# An antibody Fv against the winged helix domain of ZMYND11

The starting design is an antibody Fv that sits across a mostly helical face of the SAMD1-like winged helix domain of mouse zinc finger MYND domain-containing protein 11 (ZMYND11). All structures and binding effects described here are predictions, not measurements.

Target: KRRQADTKAIQHLWAAIEIIRNQKQIANIDRITKYMSRVHGMHPKETTRQLSLAVKDGLIVETLTVGCKGSKAGIEQ

Starting design: VH: QVQLVQSGAEVKKPGSSVKVSCKASGGFSSNDYINWVRQAPGQGLEWMGGIFPLYGDTNYAQKFQGRVTITADKSTSTAYMELSSLRSEDTAVYYCARGSFTQNRGPFVLDVWGQGTTVTVSS VL: QSVLTQPPSASGTPGQRVTISCSGSSSNIGVMSVNWYQQLPGTAPKLLIYDNNKRPSGVPDRFSGSKSGTSASLAISGLQSEDEADYYCAALDSSLESVVFGGGIKLTVL

This is the structural model for those sequences.
């Protein structure tokens, strides 16, 4: 079977991104990995791997202006 | 427009189970998350759990863990919620509701709701 | 008991501005986006506000949302009779890993 993002990890990543953005911060890799390590005990390498899969699957959108989002529609405005 | 169409009303005895269906017109996409929310008569909304229907993975609220089973049939684009060991306090309207990663939202932003299924548990 | 706290009712007259409150905690509203749902009598809920203050297509701009700290508010300006409904706040709770709702507030338009 083709490797897909773990849906529990995706939900935790989505929540992490929401939390960071509600703190008025850009959800960059450093902030996401620190949150996932602190709150979920997830190693930064695994966080990066799951985030990459979630982006590939279209569940999280990476943009230059907004960082990561749990949406296919990137926001640059 | 996407619609969620639910199965009809049910009358059940205590101790039995009920299975409510929720069909997505236009099918499921990989970005869809189908939530189940209930509302007892005169009461508020209560989240029960949900499913990524094309992945098959589920989440359950702690209150319902062990009694609720949420499934999906990809070929018919239908999600199901089964609640077992029914009690009178399970009398409620049961809704399915879609969250989606489309349109800059997320799985827990319930942007499309089914019409609701009334389940009555009585002796 | 609902995890998010809302007063049970509110009222206003047509044309008035009303504000509906929702109180949560640092595990939900304090860190997660707030959504609002309108439920007209005898109908399914409808998404009214998402991501704290955003309106889906078809929701008039007289509805606005905001949050501060662990509390959120829904404001309705230019109140109309069709706004008579129940209003629910909702957010993901990060410690429960569950969507939590307010108990709902019945808005009466006099």
């Amino acid at each position: 079977k083709r490797r897909q993002a773990d849906t529990k990890a995706i939900q935790h990543l989505w929540a992490a991104i929401e939390i960071i953005r509600n703190q008025k911060q850009i959800a960059n890799i450093d902030r996401i990995t620190k949150y996932m390590s602190r709150v979920h005990g997830m190693h930064p390498k695994e966080t990066t791997r799951q985030l990459s899969l979630a982006v590939k699957d279209g569940l999280i959108v990476e943009t230059l202006t907004v960082g990561c989002k749990g949406s296919k529609a990137g926001i640059e405005q | 427009q996407v619609q969620l169409v639910q199965s009809g009303a049910e009358v059940k005895k205590p101790g039995s189970s009920v299975k409510v269906s929720c069909k997505a017109s236009g099918g499921f996409s990989s970005n869809d998350y189908i939530n189940w929310v209930r509302q007892a008569p005169g009461q508020g909304l209560e989240w029960m759990g949900g499913i990524f229907p094309l992945y098959g993975d589920t989440n359950y609220a702690q209150k319902f863990q062990g009694r609720v089973t949420i499934t999906a049939d990809k070929s018919t684009s239908t999600a199901y919620m089964e609640l077992s060991s029914l009690r009178s306090e399970d009398t409620a309207v049961y809704y399915c509701a879609r969250g989606s990663f489309t349109q800059n939202r997320g799985p827990f932003v319930l942007d499309v709701w089914g019409q609701g299924t009334t389940v009555t548990v009585s002796s | 008991q609902s995890v998010l706290t809302q007063p049970p009712s509110a009222s206003g007259t047509p044309g008035q501005r009303v504000t509906i409150s929702c109180s949560g905690s640092s595990s939900n509203i304090g860190v997660m986006s707030v959504n609002w749902y309108q439920q007209l009598p005898g109908t399914a809920p409808k998404l009214l506000i998402y991501d704290n203050n955003k309106r889906p297509s078809g929701v008039p701009d007289r509805f606005s949302g905001s949050k501060s700290g662990t509390s959120a508010s829904l404001a309705i300006s230019g109140l109309q009779s069709e706004d008579e409904a129940d209003y629910y706040c909702a957010a993901l709770d990060s410690s429960l890993e569950s969507v939590v709702f307010g108990g709902g507030i019945k808005l009466t338009v006099l």

Numbering is sequential along each chain. Heavy-chain Phe101, Pro107 and Phe108 gather around target Trp14, joined by light-chain Leu92. CDR-H2 covers target Thr7 and Gln11, while CDR-L1 lies against target Ala15, Glu18, Ile19 and Asn22. Each mutant is compared with its parent, the best design so far.

## CDR-H2 and the central helix

The first mutant changes heavy-chain Phe52 to Ser and Asp57 to His, and is predicted to be deleterious. In the parent, Phe52 rests on target Thr7 and Gln11, and Asp57 hydrogen-bonds to that same threonine. The mutant cannot be placed reliably, so the loss of the aromatic ring is only a possible cause.

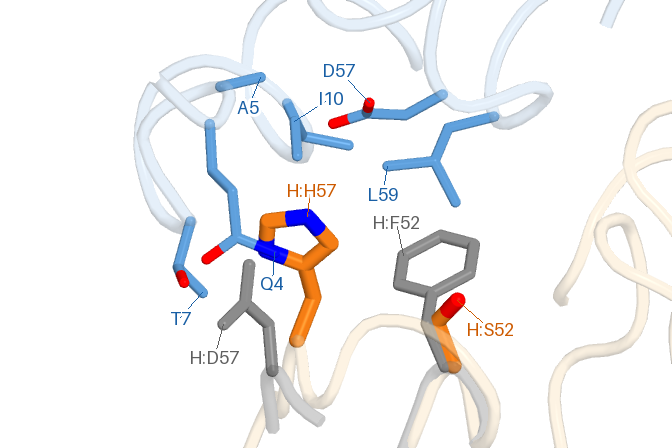
Heavy-chain Phe52 to Ser and Asp57 to His near target Thr7, Ile10 and Leu59, with the parent laid onto the new pose, old side chains gray, new ones orange and target residues blue. The close-ups each come from a single predicted structure, whose polar contacts are dashed; the text goes by what most predictions agree on, which may be fewer bonds.

Heavy-chain Asn31 to Arg with light-chain Leu92 to Tyr is strongly favored by the calculation. Arg31 lies against target Gly58 and Leu59, which the asparagine only grazes. Where Leu92 meets target Trp14 alone, Tyr92 also reaches Ala15 and hydrogen-bonds to Gln11. A ring tipped with a hydroxyl plausibly suits this partly polar patch. Both substitutions are carried forward.

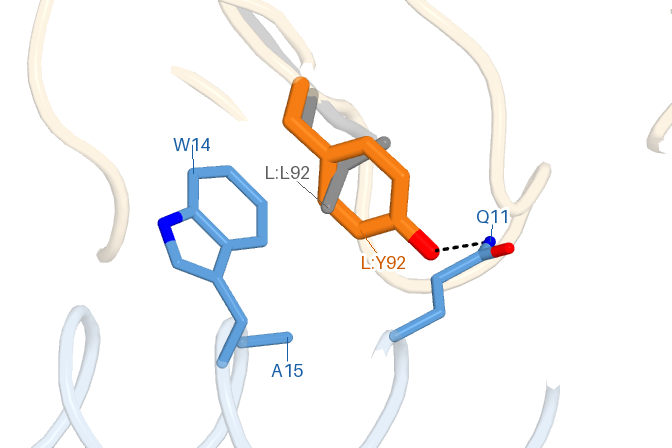
Light-chain Leu92 to Tyr beside target Gln11, Trp14 and Ala15.

Changing heavy-chain Asp57 to His and Arg105 to Gln has a negative predicted effect. His57 keeps a hydrogen bond to target Thr7 and removes a like-charge pairing with target Asp6. However, heavy-chain Phe101 loses target Ile10 and Leu59, and heavy-chain Phe108 loses target Gln11, which may outweigh that relief.

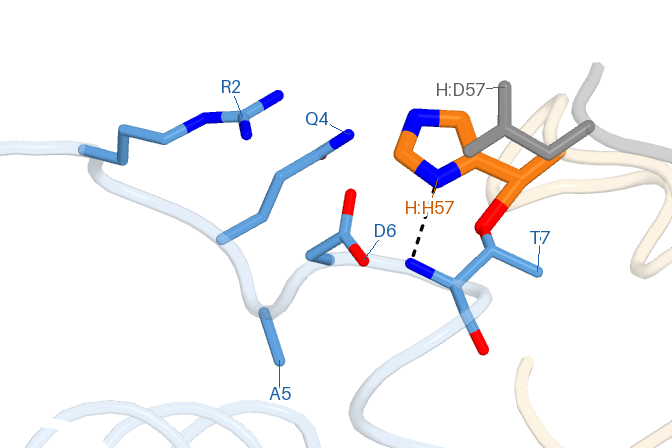
Heavy-chain Asp57 to His beside target Asp6 and Thr7.

## The CDR-H3 aromatics and CDR-L1

Heavy-chain Phe101 to Trp with light-chain Val31 to Ser is probably inferior by the score. The larger ring still meets target Ile10, Trp14 and Leu59, but gains no partner. Serine only brushes target Ile19, so it may give up useful hydrophobic contact that valine supplies.

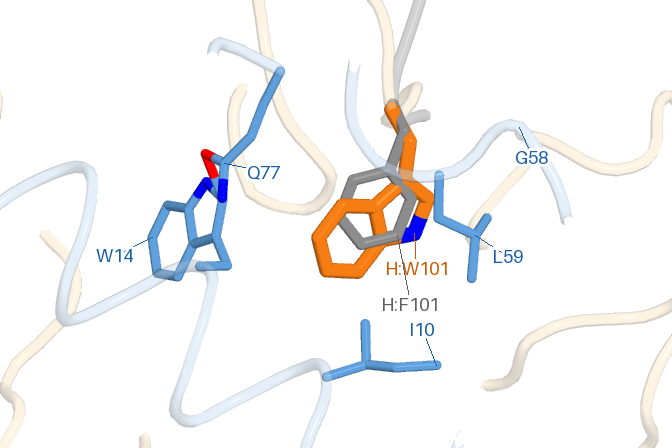
Heavy-chain Phe101 to Trp among target Ile10, Trp14 and Leu59.

The next mutant combines heavy-chain Asp57 to Thr and Asn59 to Tyr with light-chain Met32 to Trp. By the model, it is far less likely to bind. The parent's two heavy-chain residues hydrogen-bond to target Thr7 and Gln11, and its flexible methionine fits against target Trp14, Ala15, Glu18 and Ile19. Bulky rings may not fit these sites, but there is no dependable structure to check.

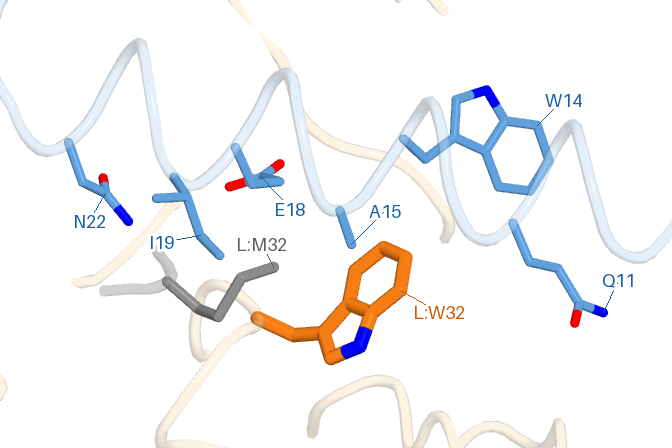
Light-chain Met32 to Trp near target Ala15, Glu18 and Ile19.

Heavy-chain Arg31 to His and Phe108 to Met, together with light-chain Met32 to Asn, are strongly disfavored by the calculation. The mutant's placement is uncertain. It removes a ring from target Trp14 and swaps the methionine on target Ile19 for a shorter, polar residue, so it may weaken two hydrophobic contacts at once.

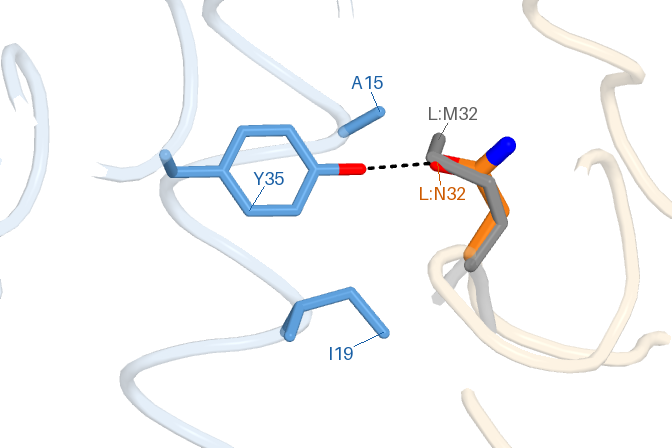
Light-chain Met32 to Asn near target Ala15, Ile19 and Tyr35, with the parent laid onto the new pose.

## The rim and the helix face

Heavy-chain Thr58 to Ala with light-chain Ser98 to Ala is predicted to be beneficial. Neither position touches the target consistently, before or after. Heavy-chain Tyr55 gains contact with target Ile10, but the contacts offer no direct explanation. This mutant becomes the parent.

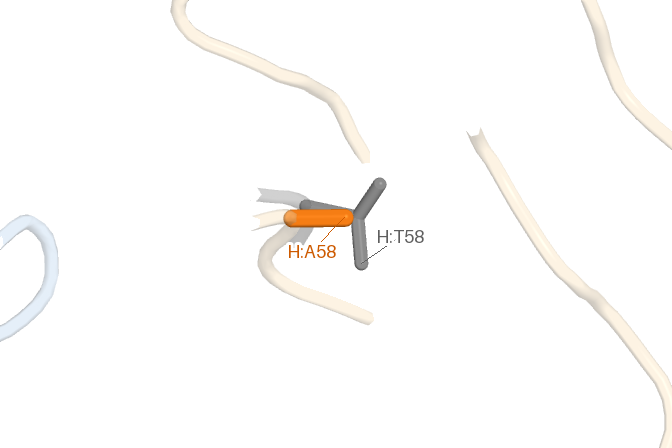
Heavy-chain Thr58 to Ala, with no target residue close enough to draw.

For heavy-chain Phe108 to Tyr with light-chain Met32 to Lys, the predicted effect is strongly negative. No trustworthy arrangement emerges. Lysine might seem a match for target Glu18, but the methionine also covers nonpolar Ala15 and Ile19, where burying a charge could be costly. The added hydroxyl near target Trp14 could also be responsible.

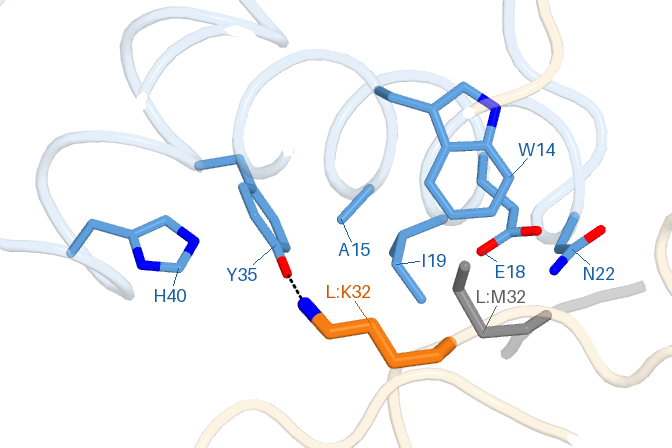
Light-chain Met32 to Lys near target Ala15, Glu18 and Ile19.

Returning heavy-chain Arg31 to Asn while changing heavy-chain Thr102 to Ser is predicted to be neutral, and the parent stays. The arginine's hydrogen bond to the backbone of target Gly58 goes, as does the threonine's faint contact with target Gln77. This suggests that light-chain Tyr92 supplies most of the gain from its earlier pairing with Arg31.

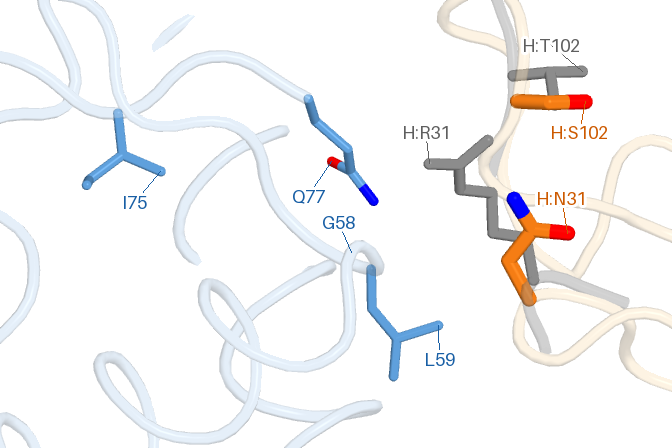
Heavy-chain Arg31 to Asn and Thr102 to Ser near target Gly58, Leu59 and Gln77.

## Around target Thr7 and Ile19

Heavy-chain Asp57 to Ser and Gly99 to Ala, with light-chain Ser94 to Thr, give a mutant that is superior by the score. In this parent Asp57 merely rests on target Thr7, whereas Ser57 hydrogen-bonds to it. Ala99 has no lasting target contact, and Thr94 skims target Ile19 and Tyr35. A small, uncharged residue may suit the spot near target Asp6, but the whole Fv also shifts, so the credit cannot be assigned. All three substitutions are kept.

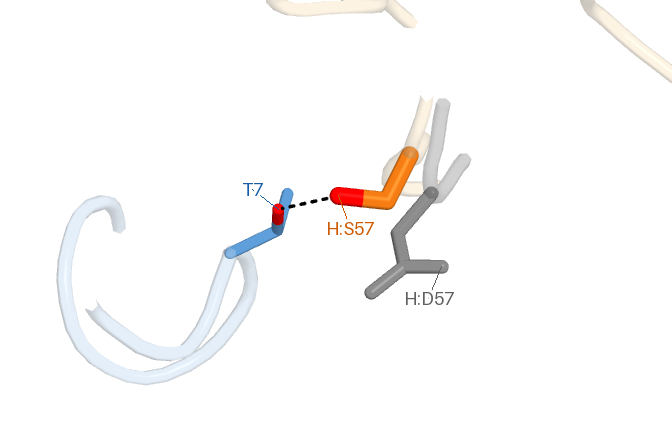
Heavy-chain Asp57 to Ser beside target Thr7.

Heavy-chain Asn104 to Leu with light-chain Met32 to Tyr is predicted to be highly deleterious. Tyr32 keeps target Ala15 and Ile19 and hydrogen-bonds to target Tyr35, but loses Glu18 as the Fv moves. Leu104 adds a backbone hydrogen bond to target Gln77. The new bonds apparently do not compensate for the altered fit.

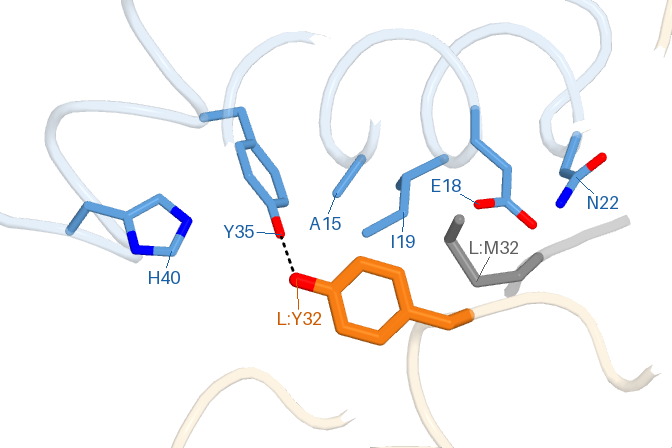
Light-chain Met32 to Tyr near target Glu18, Ile19 and Tyr35.

The calculation disfavors heavy-chain Ser29 to Phe combined with Phe52 to Leu. Position 29 makes no regular target contact in either form. Leu52 retains target Thr7 and Leu59 but no longer reaches Ile10, suggesting that the broader ring fills this site better.

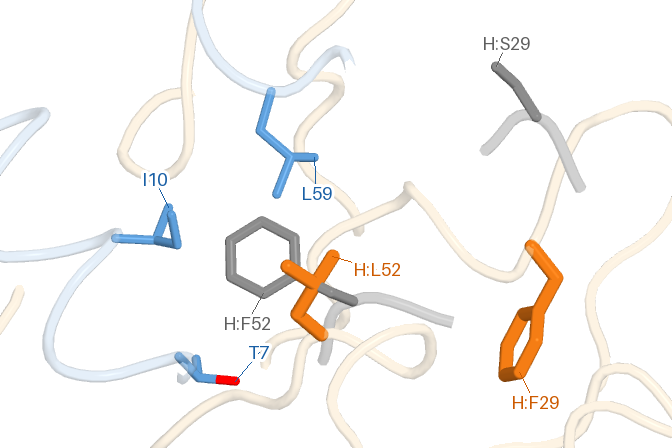
Heavy-chain Ser29 to Phe and Phe52 to Leu, shown with target Thr7, Ile10 and Leu59.

## The tip of CDR-H3

With heavy-chain Asn104 to Trp and Gly106 to Phe, the Fv is less likely to bind, by the model. Neither original residue engages the target steadily. Phe106 now meets target Trp14, Ala15 and Gln77, and Trp104 grazes Gln77. Meanwhile heavy-chain Leu54 loses target Asp57 and heavy-chain Asn59 loses target Lys8, so the added bulk may come at the expense of CDR-H2.

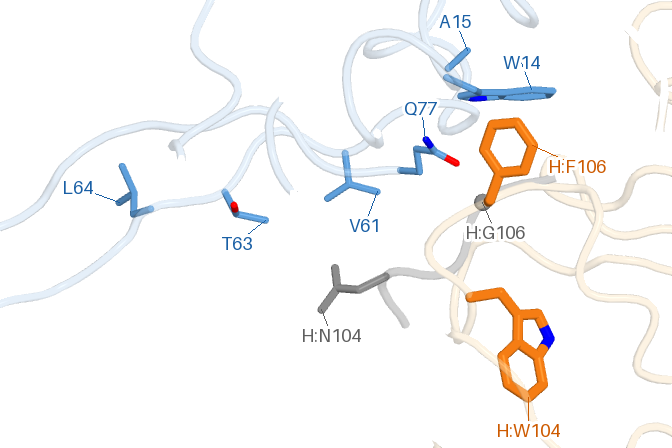
Heavy-chain Asn104 to Trp and Gly106 to Phe near target Trp14, Ala15 and Gln77.

Heavy-chain Ser100 to Asp with Asn104 to Gly has a neutral predicted effect and is not kept. Position 100 still has no persistent target contact. Gly104 gains a backbone hydrogen bond to target Gln77, while heavy-chain Asn59 loses one to target Lys8. Gains and losses across the interface may roughly cancel.

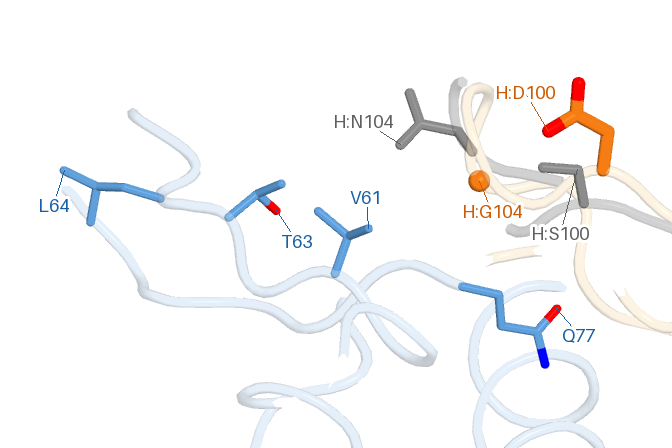
Heavy-chain Ser100 to Asp and Asn104 to Gly, shown with target Val61, Thr63, Leu64 and Gln77.

## The whole interface

The best design carries heavy-chain Asn31 to Arg, Asp57 to Ser, Thr58 to Ala and Gly99 to Ala, plus light-chain Leu92 to Tyr, Ser94 to Thr and Ser98 to Ala. By the model it is far more likely to bind than the start, and its interface is predicted with confidence.

Final design: VH: QVQLVQSGAEVKKPGSSVKVSCKASGGFSSRDYINWVRQAPGQGLEWMGGIFPLYGSANYAQKFQGRVTITADKSTSTAYMELSSLRSEDTAVYYCARASFTQNRGPFVLDVWGQGTTVTVSS VL: QSVLTQPPSASGTPGQRVTISCSGSSSNIGVMSVNWYQQLPGTAPKLLIYDNNKRPSGVPDRFSGSKSGTSASLAISGLQSEDEADYYCAAYDTSLEAVVFGGGIKLTVL

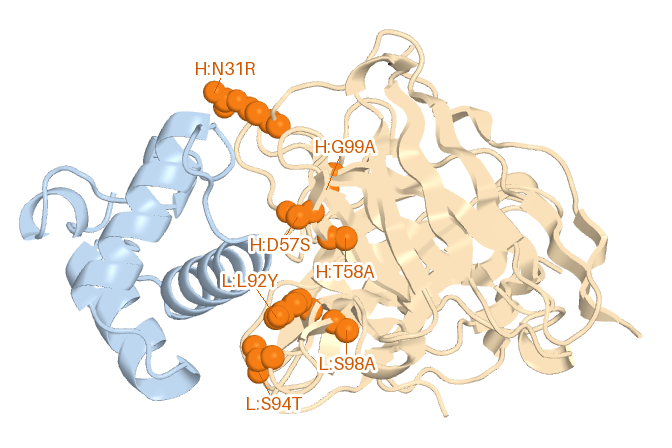
The final complex, with the target pale blue, the binder pale orange and side chains that differ from the start as orange spheres.

The predictions favor a hydrophobic cluster around target Trp14, supplied by heavy-chain Phe101, Pro107 and Phe108. Beside it, they favor an aromatic residue able to hydrogen-bond to target Gln11, as light-chain Tyr92 does. Heavy-chain Phe52 and Tyr55 provide rings over target Ile10 and Leu59, while the small, polar heavy-chain Ser57 and Asn59 bond to target Thr7 and Gln11. Light-chain Val31 and Met32 give nonpolar cover to target Ile19, flanked by polar contacts from light-chain Ser33 to target Glu18 and Asn22, and from light-chain Glu97 to target Lys8 and His12.

The predictions argue against shrinking heavy-chain Phe52, crowding the CDR-H3 tip with large rings and, above all, replacing light-chain Met32. Every mutant lacking that methionine fares far worse, although each also carries other substitutions.